The target is an aryl-sulfate sulfotransferase from Hyphomicrobiales.

Target sequence: MTSALKKRSAIIGGQKSSVSLEDDFWNAFVEIADARQMTLSDLLTAIDDKRRNGNLSSAVRVFVLQEVLAGRLGPKPAEPPPRRYRRVSASLDL

Starting nanobody, numbered sequentially along the chain: DVQLQASGGGSVQAGGSLRLSCVASQNISDLDTLGWYRQVPGSQRERVALIYDDYISYAGSVEGRFTISRDNAKNSIYLQMNNLKPEDSAVYYCRATDDGIYWGQGTQVTVSS

Structure prediction before any mutation:
Amino acid sequence: MTSALKKRSAIIGGQKSSVSLEDDFWNAFVEIADARQMTLSDLLTAIDDKRRNGNLSSAVRVFVLQEVLAGRLGPKPAEPPPRRYRRVSASLDL
Amino acid sequence: DVQLQASGGGSVQAGGSLRLSCVASQNISDLDTLGWYRQVPGSQRERVALIYDDYISYAGSVEGRFTISRDNAKNSIYLQMNNLKPEDSAVYYCRATDDGIYWGQGTQVTVSS
């Protein structure tokens, strides 16, 4: 998998800035902003306001990862179907 | 501020097609996310489709039937709606963002059985 960084311009905290992310991360970020009914600039500003260390691009990647792990990102296109599970107790699948 | 004018709604029988258009007052290549939403009375607006640069995403209920597109030269966004179902009946709104959120006026789509 090859993921090229793309630089994208945004207004962050009232100032022009840029964020460099791979397409998969950025497209997921677009989906999250849409789901939250926020502009990309507003969501970037919120992340920028809360970060303590690291650059903004890294903070956005971590935010996207956290949203995916929490199951808040909608279905992705084209994940291969998983192989069938071994039978396990249904009470433990959650 | 960005002004958006949506049109193309109407009445159609199930299985039919409609094409919605939305014209923006400024160059849409300067905007971030462009999209279509719909609302049935008494419900929240729901996202139908969005486009950002080369990225396009659809609500699952319309995937494979609806196509969002853009024409930068005409400052226009389109929604081609095929194989329409009564459940698609709603007021449709176009939406655009930059550092703000802008909505067009709604256009009614009515699909009868």

All structures and binding outcomes here are computer predictions, not measurements.

## Variant 1: D32Y, Y52M and Y55T

With D32Y, Y52M and Y55T, the nanobody was predicted to underperform the starting design by a wide margin. Originally, Asp32 in CDR1 rested against the target's Leu40. In CDR2, Tyr52 covered the target's Trp26, Val30 and Leu40 and hydrogen-bonded to Trp26, while Tyr55 lay along Asn27 and Glu31. The variant had no reliable placement, so the blame could not be divided. The starting sequence remained the working design.

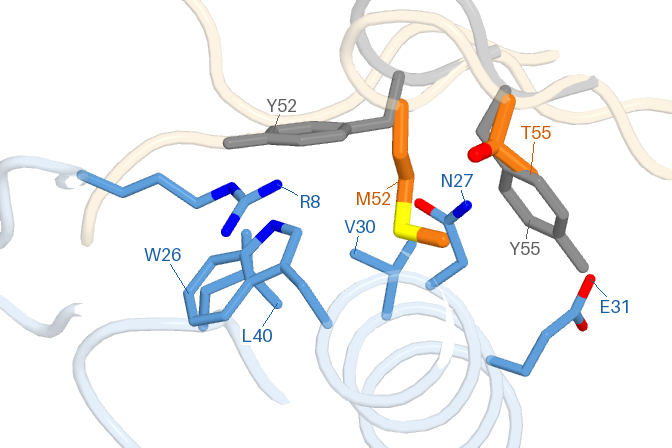
Y52M and Y55T overlaid on the earlier pose, with old side chains in gray, new ones in orange and target residues, including Trp26, Glu31 and Leu40, in blue. The close-ups each come from a single predicted structure, whose polar contacts are dashed; a bond that most other predictions lack is treated as absent in the text.

## Variant 2: Y55Q

The predicted verdict on Y55Q was much weaker binding. Besides lying against the target's Asn27 and Glu31, Tyr55 had hydrogen-bonded to Glu31. Glutamine can also donate a hydrogen bond, yet no convincing complex formed, suggesting that this spot needed tyrosine's broad ring or particular reach.

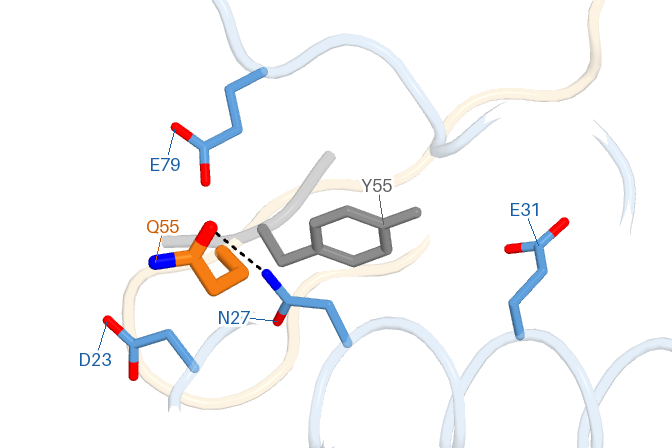
Y55Q near the target's Asn27 and Glu31.

## Variant 3: D32N, Y52F and D98S

When it came to D32N, Y52F and D98S, modelled binding got far worse. These mutations removed the charge beside the target's Leu40, the hydroxyl bonded to its Trp26, and a CDR3 charge that only grazed its Thr39 and Ser41. With no trustworthy pose, the damaging change could not be identified.

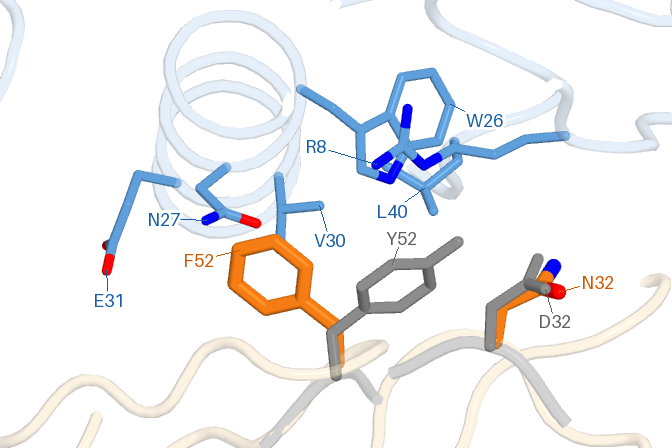
Y52F and D32N overlaid on the earlier pose, near the target's Trp26, Val30 and Leu40.

## Variant 4: T33A

T33A was predicted to disfavor complex formation. Thr33 in CDR1 had brushed the target's Val30 and Leu40, whereas alanine made no consistent contact. The binder shifted, and its Ile101 picked up the target's Gln37. Shortening the side chain probably left the hydrophobic patch less well covered.

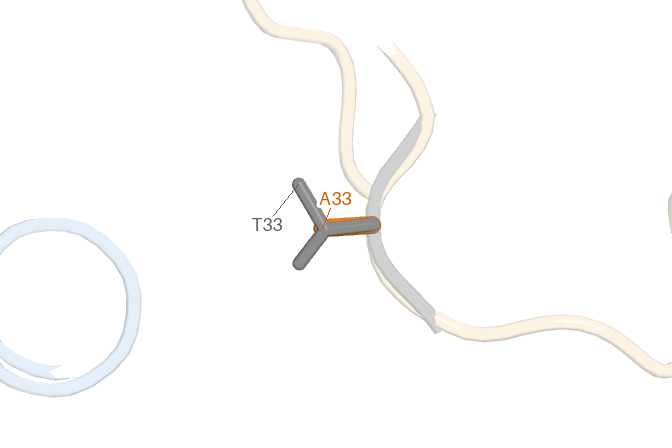
T33A with the old binder overlaid on the new pose, and no target residue near enough to draw.

## Variant 5: Y55F and R95F

In summary, Y55F with R95F was a large predicted setback. The binder's Tyr55 had hydrogen-bonded to the target's Glu31, and Arg95 in CDR3 had formed a salt bridge with its Asp34. Phenylalanine can do neither, and the variant found no dependable pose. Either loss could have been responsible.

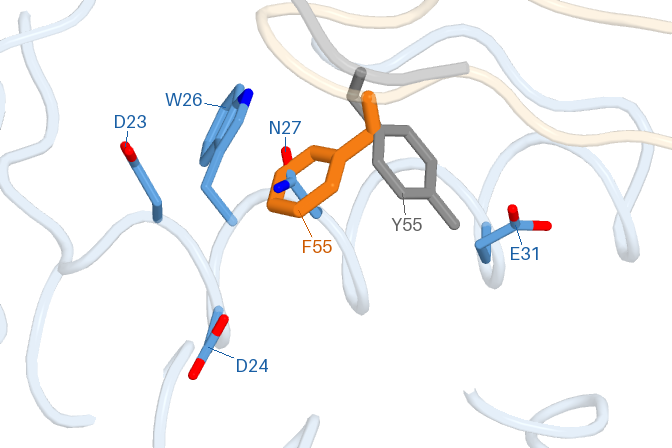
Y55F overlaid on the earlier pose, beside the target's Asn27 and Glu31.

## Variant 6: I56K and S57Y

According to the model, I56K with S57Y likely diminished binding severely. In CDR2, Ile56 had made no lasting target contact, while Ser57 had hydrogen-bonded to the target's Glu31. The variant's placement was uncertain, but swapping that small serine for a bulky ring was the more obvious suspect.

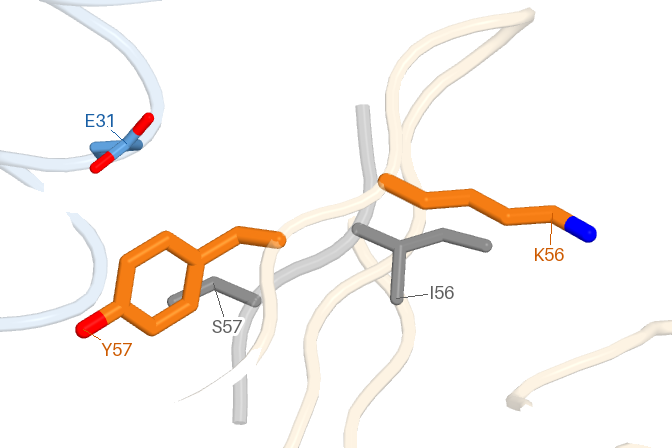
S57Y and I56K with the target's Glu31.

## Variant 7: G100L

G100L roughly matched the working design in predicted binding. Although the pose moved, leucine only skimmed the target's Thr39, as this CDR3 glycine had. The added bulk apparently found little to grip, and the mutation was not kept.

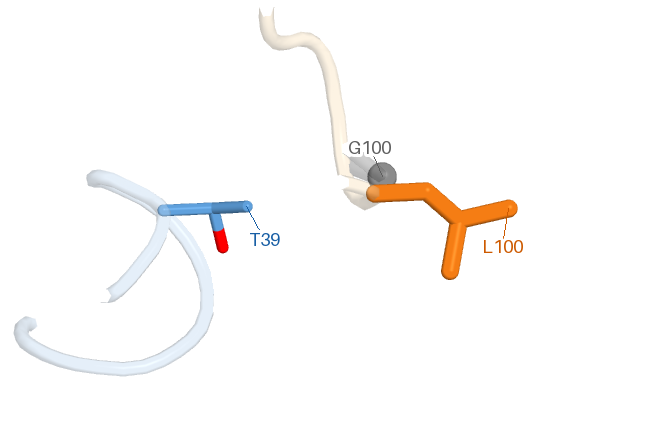
G100L beside the target's Thr39.

## Variant 8: D32Y, L50T and R95T

For D32Y, L50T and R95T, the computed verdict was sharply worsened binding. Leu50 in CDR2 had sat against the target's Val30 and Asp34, and threonine offers less nonpolar surface. The variant also gave up the salt bridge to Asp34 and put a large ring where the binder's Asp32 had met the target's Leu40. No credible pose emerged to separate these effects.

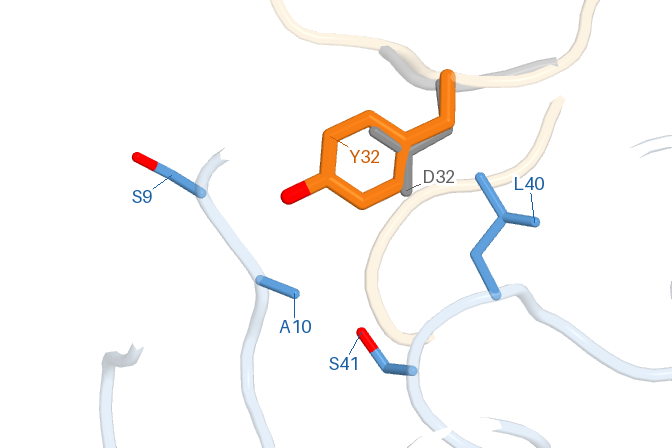
D32Y overlaid on the earlier pose, near the target's Leu40 and Ser41.

## Variant 9: L50Q, Y52N and Y55A

With L50Q, Y52N and Y55A, expected binding got much worse. The three original CDR2 residues had covered much of the target's helical face from Trp26 to Asp34. Two amides and an alanine offer far less hydrophobic surface, which may be why the model could not settle on a complex.

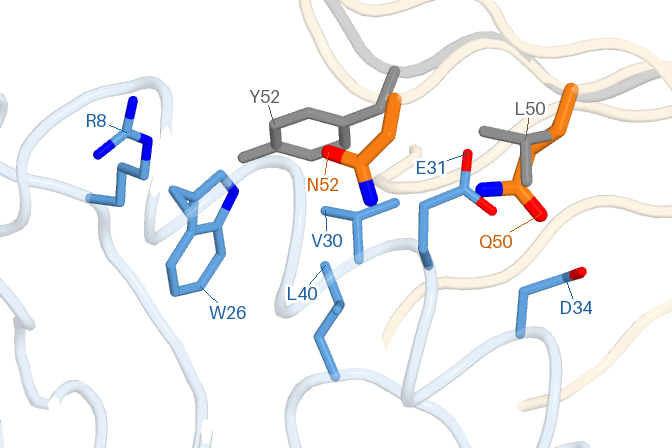
Y52N and L50Q overlaid on the earlier pose, facing the target's Trp26, Val30 and Asp34.

## Variant 10: S57L

S57L was predicted to strongly disfavor complex formation, and it left no well-defined pose. Leucine cannot replace serine's hydrogen bond to the target's Glu31. Together with the earlier tyrosine substitution, this suggested that binder position 57 needed a small polar side chain.

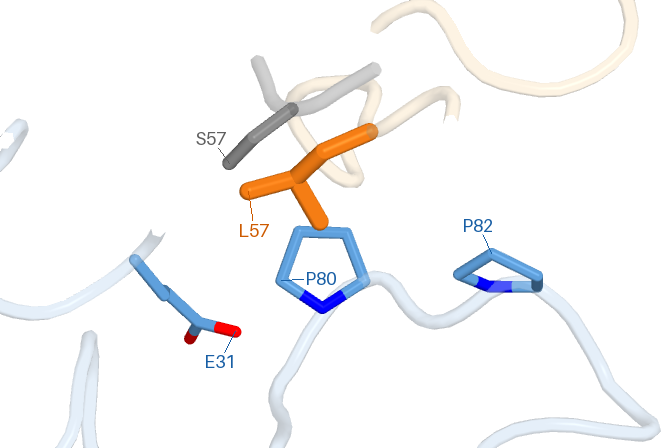
S57L near the target's Glu31.

## Variant 11: D32R

D32R amounted to a major predicted setback. The binder's Asp32 had leaned on the target's Leu40, and with arginine there the complex could not be placed reliably. That one contact did not explain so large an effect, though it seemed that the residue's size, charge or both mattered.

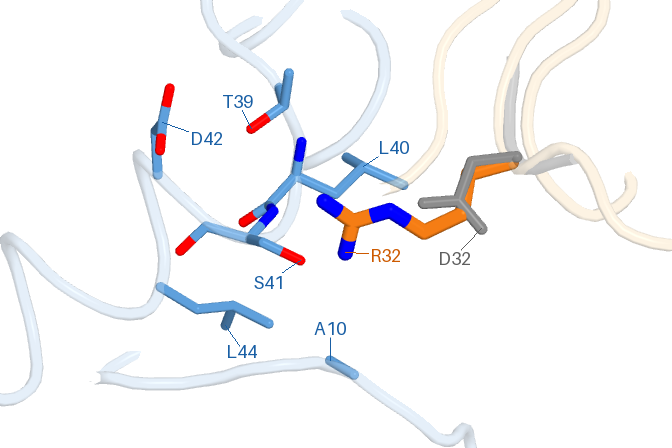
D32R overlaid on the earlier pose, near the target's Leu40, Ser41 and Asp42.

## Variant 12: Y52H, D99N and G100P

The model indicated that Y52H, D99N and G100P likely cut binding substantially. Histidine put a smaller, more polar ring where Tyr52 had covered the target's Trp26, Val30 and Leu40. The binder's Asp99 and Gly100 had made only glancing contact around the target's Thr39, but proline could have constrained CDR3. Without a dependable pose, both explanations remained open.

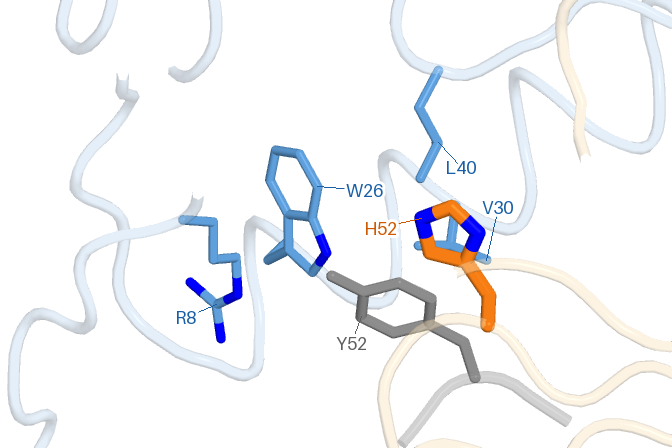
Y52H overlaid on the earlier pose, by the target's Trp26, Val30 and Leu40.

## Variant 13: D99T

D99T outperformed the working design in predicted binding. Asp99 in CDR3 had only grazed the target's Thr39 and Ser41. In the shifted pose, threonine nestled against Ile11 on a target strand. An uncharged side chain with a methyl group plausibly suited that nonpolar neighbor better than a carboxylate. This variant became the working design.

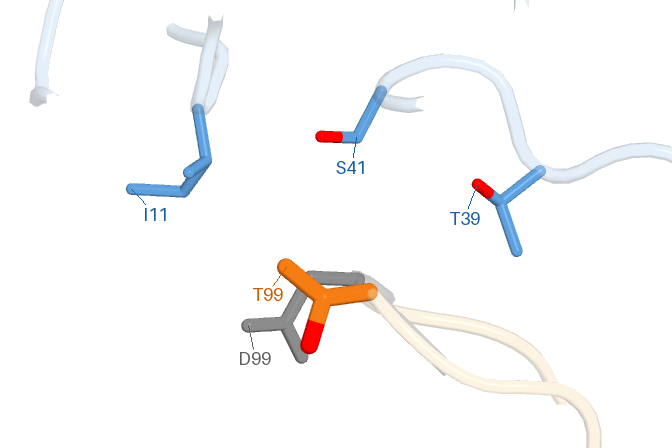
D99T with the target's Ile11, Thr39 and Ser41.

## Variant 14: T33I and Y52F

The modelled verdict on T33I with Y52F was improved binding. Where Thr33 had brushed the target's Val30 and Leu40, isoleucine now packed against both. The binder's Tyr52 no longer hydrogen-bonded to the target's Trp26 in the working design, so its hydroxyl may have been expendable. Phenylalanine kept the contacts with Trp26, Val30 and Leu40 and added the target's Arg8.

The binder's Asp32 and Asp53 also gained salt bridges to Arg8. Fuller hydrophobic packing and new charge pairs could both have helped, and neither mutation could be credited alone. Both were carried forward.

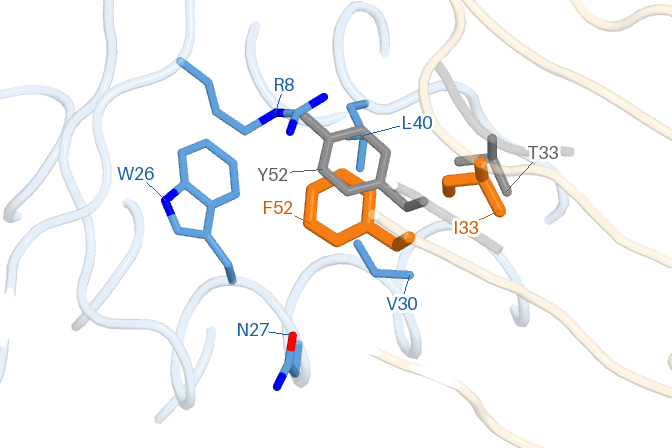
Y52F and T33I with the target's Arg8, Trp26, Val30 and Leu40.

## Variant 15: G100L

When G100L was tried on the updated working design, predicted binding stayed about where it was. Leucine again did no more than glycine, making only slight contact with the target's Thr39. The working design was left unchanged.

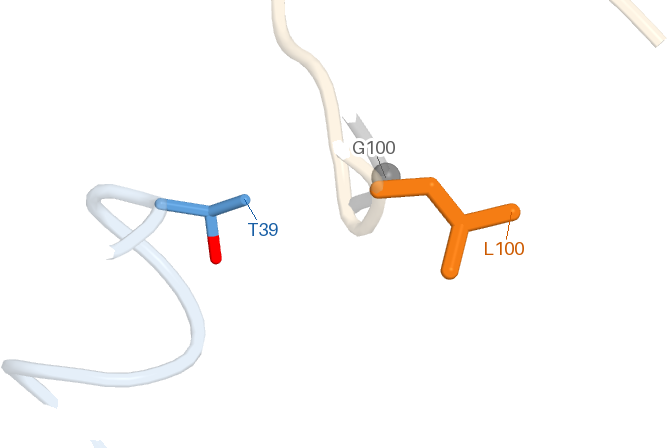
G100L next to the target's Thr39.

## Variant 16: I56K, R95K and G100L

Together, I56K, R95K and G100L were predicted to favor complex formation. Lys95 preserved the salt bridge that arginine had made with the target's Asp34. Binder position 56 still had no consistent contact, position 100 still skimmed the target's Thr39, and the binder's Ile101 lost its packing against that residue. These contacts did not explain the gain. All three mutations entered the working design, and the tolerance of Lys56 here pointed further to S57Y as the problem in variant 6.

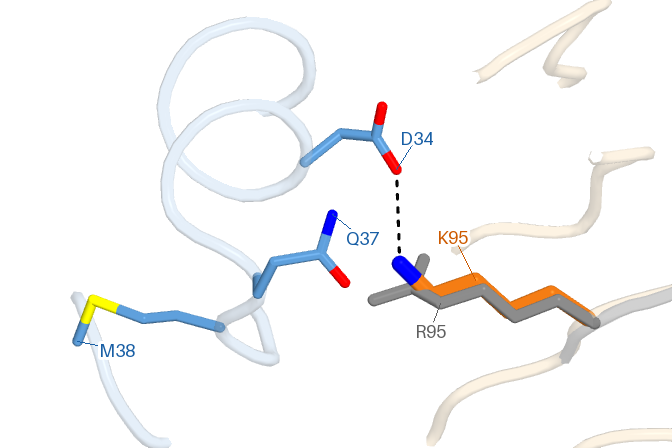
R95K near the target's Asp34, Gln37 and Met38.

## Variant 17: D32T, K95R and L100K

Overall, D32T, K95R and L100K were a severe predicted setback. The binder's Asp32 had paired with the target's Arg8 and rested on its Leu40, and threonine did neither. Arg95 still bridged to the target's Asp34, while Lys100, like leucine, just grazed its Thr39. The pose shifted, bringing the binder's Leu31 onto the target's Arg8, Ala10 and Trp26 and pulling the binder's Thr99 off Ile11. Losing Asp32 was the likeliest cause, though it was not isolated.

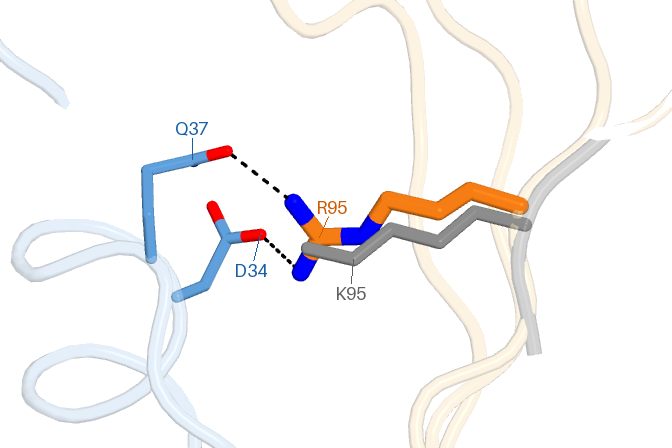
K95R near the target's Asp34 and Gln37.

## Variant 18: K95Y

By the model's account, K95Y likely weakened binding greatly. Tyrosine still reached the target's Asp34, but with a neutral hydrogen bond in place of lysine's salt bridge. Every variant without a positive charge at binder position 95 had fared badly, suggesting that the charge itself mattered.

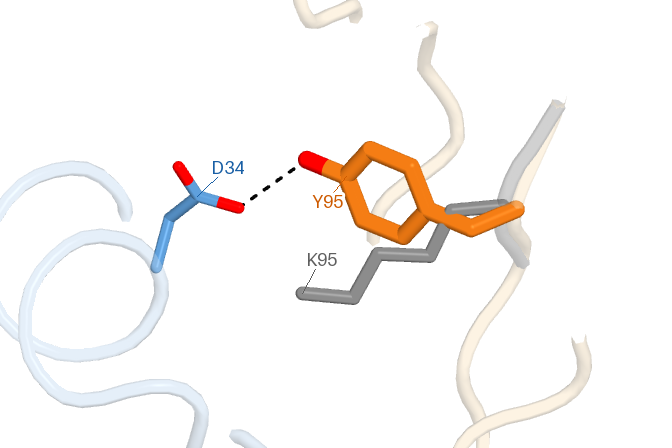
K95Y beside the target's Asp34, with the old binder overlaid on the new pose.

## The final design

Variant 16 was the best overall, carrying T33I, Y52F, I56K, R95K, D99T and G100L. Its interface was modelled with confidence, and its predicted binding was far better than the starting nanobody's.

Final sequence: DVQLQASGGGSVQAGGSLRLSCVASQNISDLDILGWYRQVPGSQRERVALIFDDYKSYAGSVEGRFTISRDNAKNSIYLQMNNLKPEDSAVYYCKATDTLIYWGQGTQVTVSS

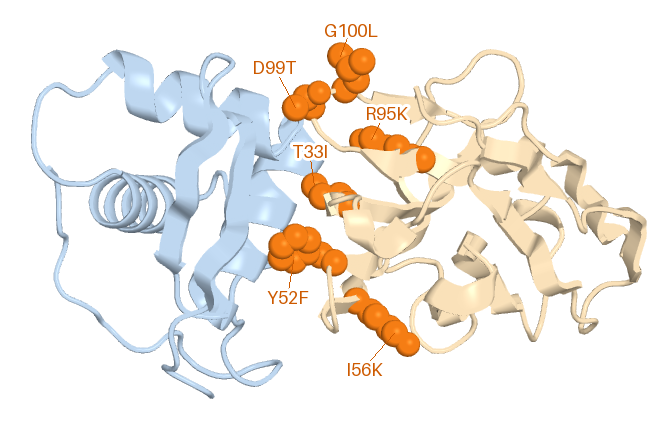
The whole final complex, with the target in pale blue, the binder in pale orange and the side chains that differ from the start as orange spheres.

## What this target wants from a binder

The predictions favored hydrophobic coverage of the target's Trp26, Val30 and Leu40, supplied by the binder's Ile33, Leu50 and Phe52. Nearby, uncharged Thr99 in the binder suited the target's Ile11.

They also favored matching the charges around that patch. The target's acidic Glu31 and Asp34 formed salt bridges with the binder's framework Arg47. Glu31 also accepted hydrogen bonds from the binder's Tyr55 and small Ser57, while Asp34 took one from framework Tyr37 and paired with a positive residue at position 95, lysine in the best design. On the basic side, the binder's Asp32 and Asp53 met the target's Arg8, with Asp53 also reaching Lys6.

The predictions argued against replacing the binder's Asp32 or Tyr55, shrinking position 33, putting bulk at 57 or neutralizing 95. Smaller or more polar residues at 50 and 52 also fared poorly, though they were only tried in combination. Binder positions 56 and 100 contributed little direct contact and appeared to allow more freedom.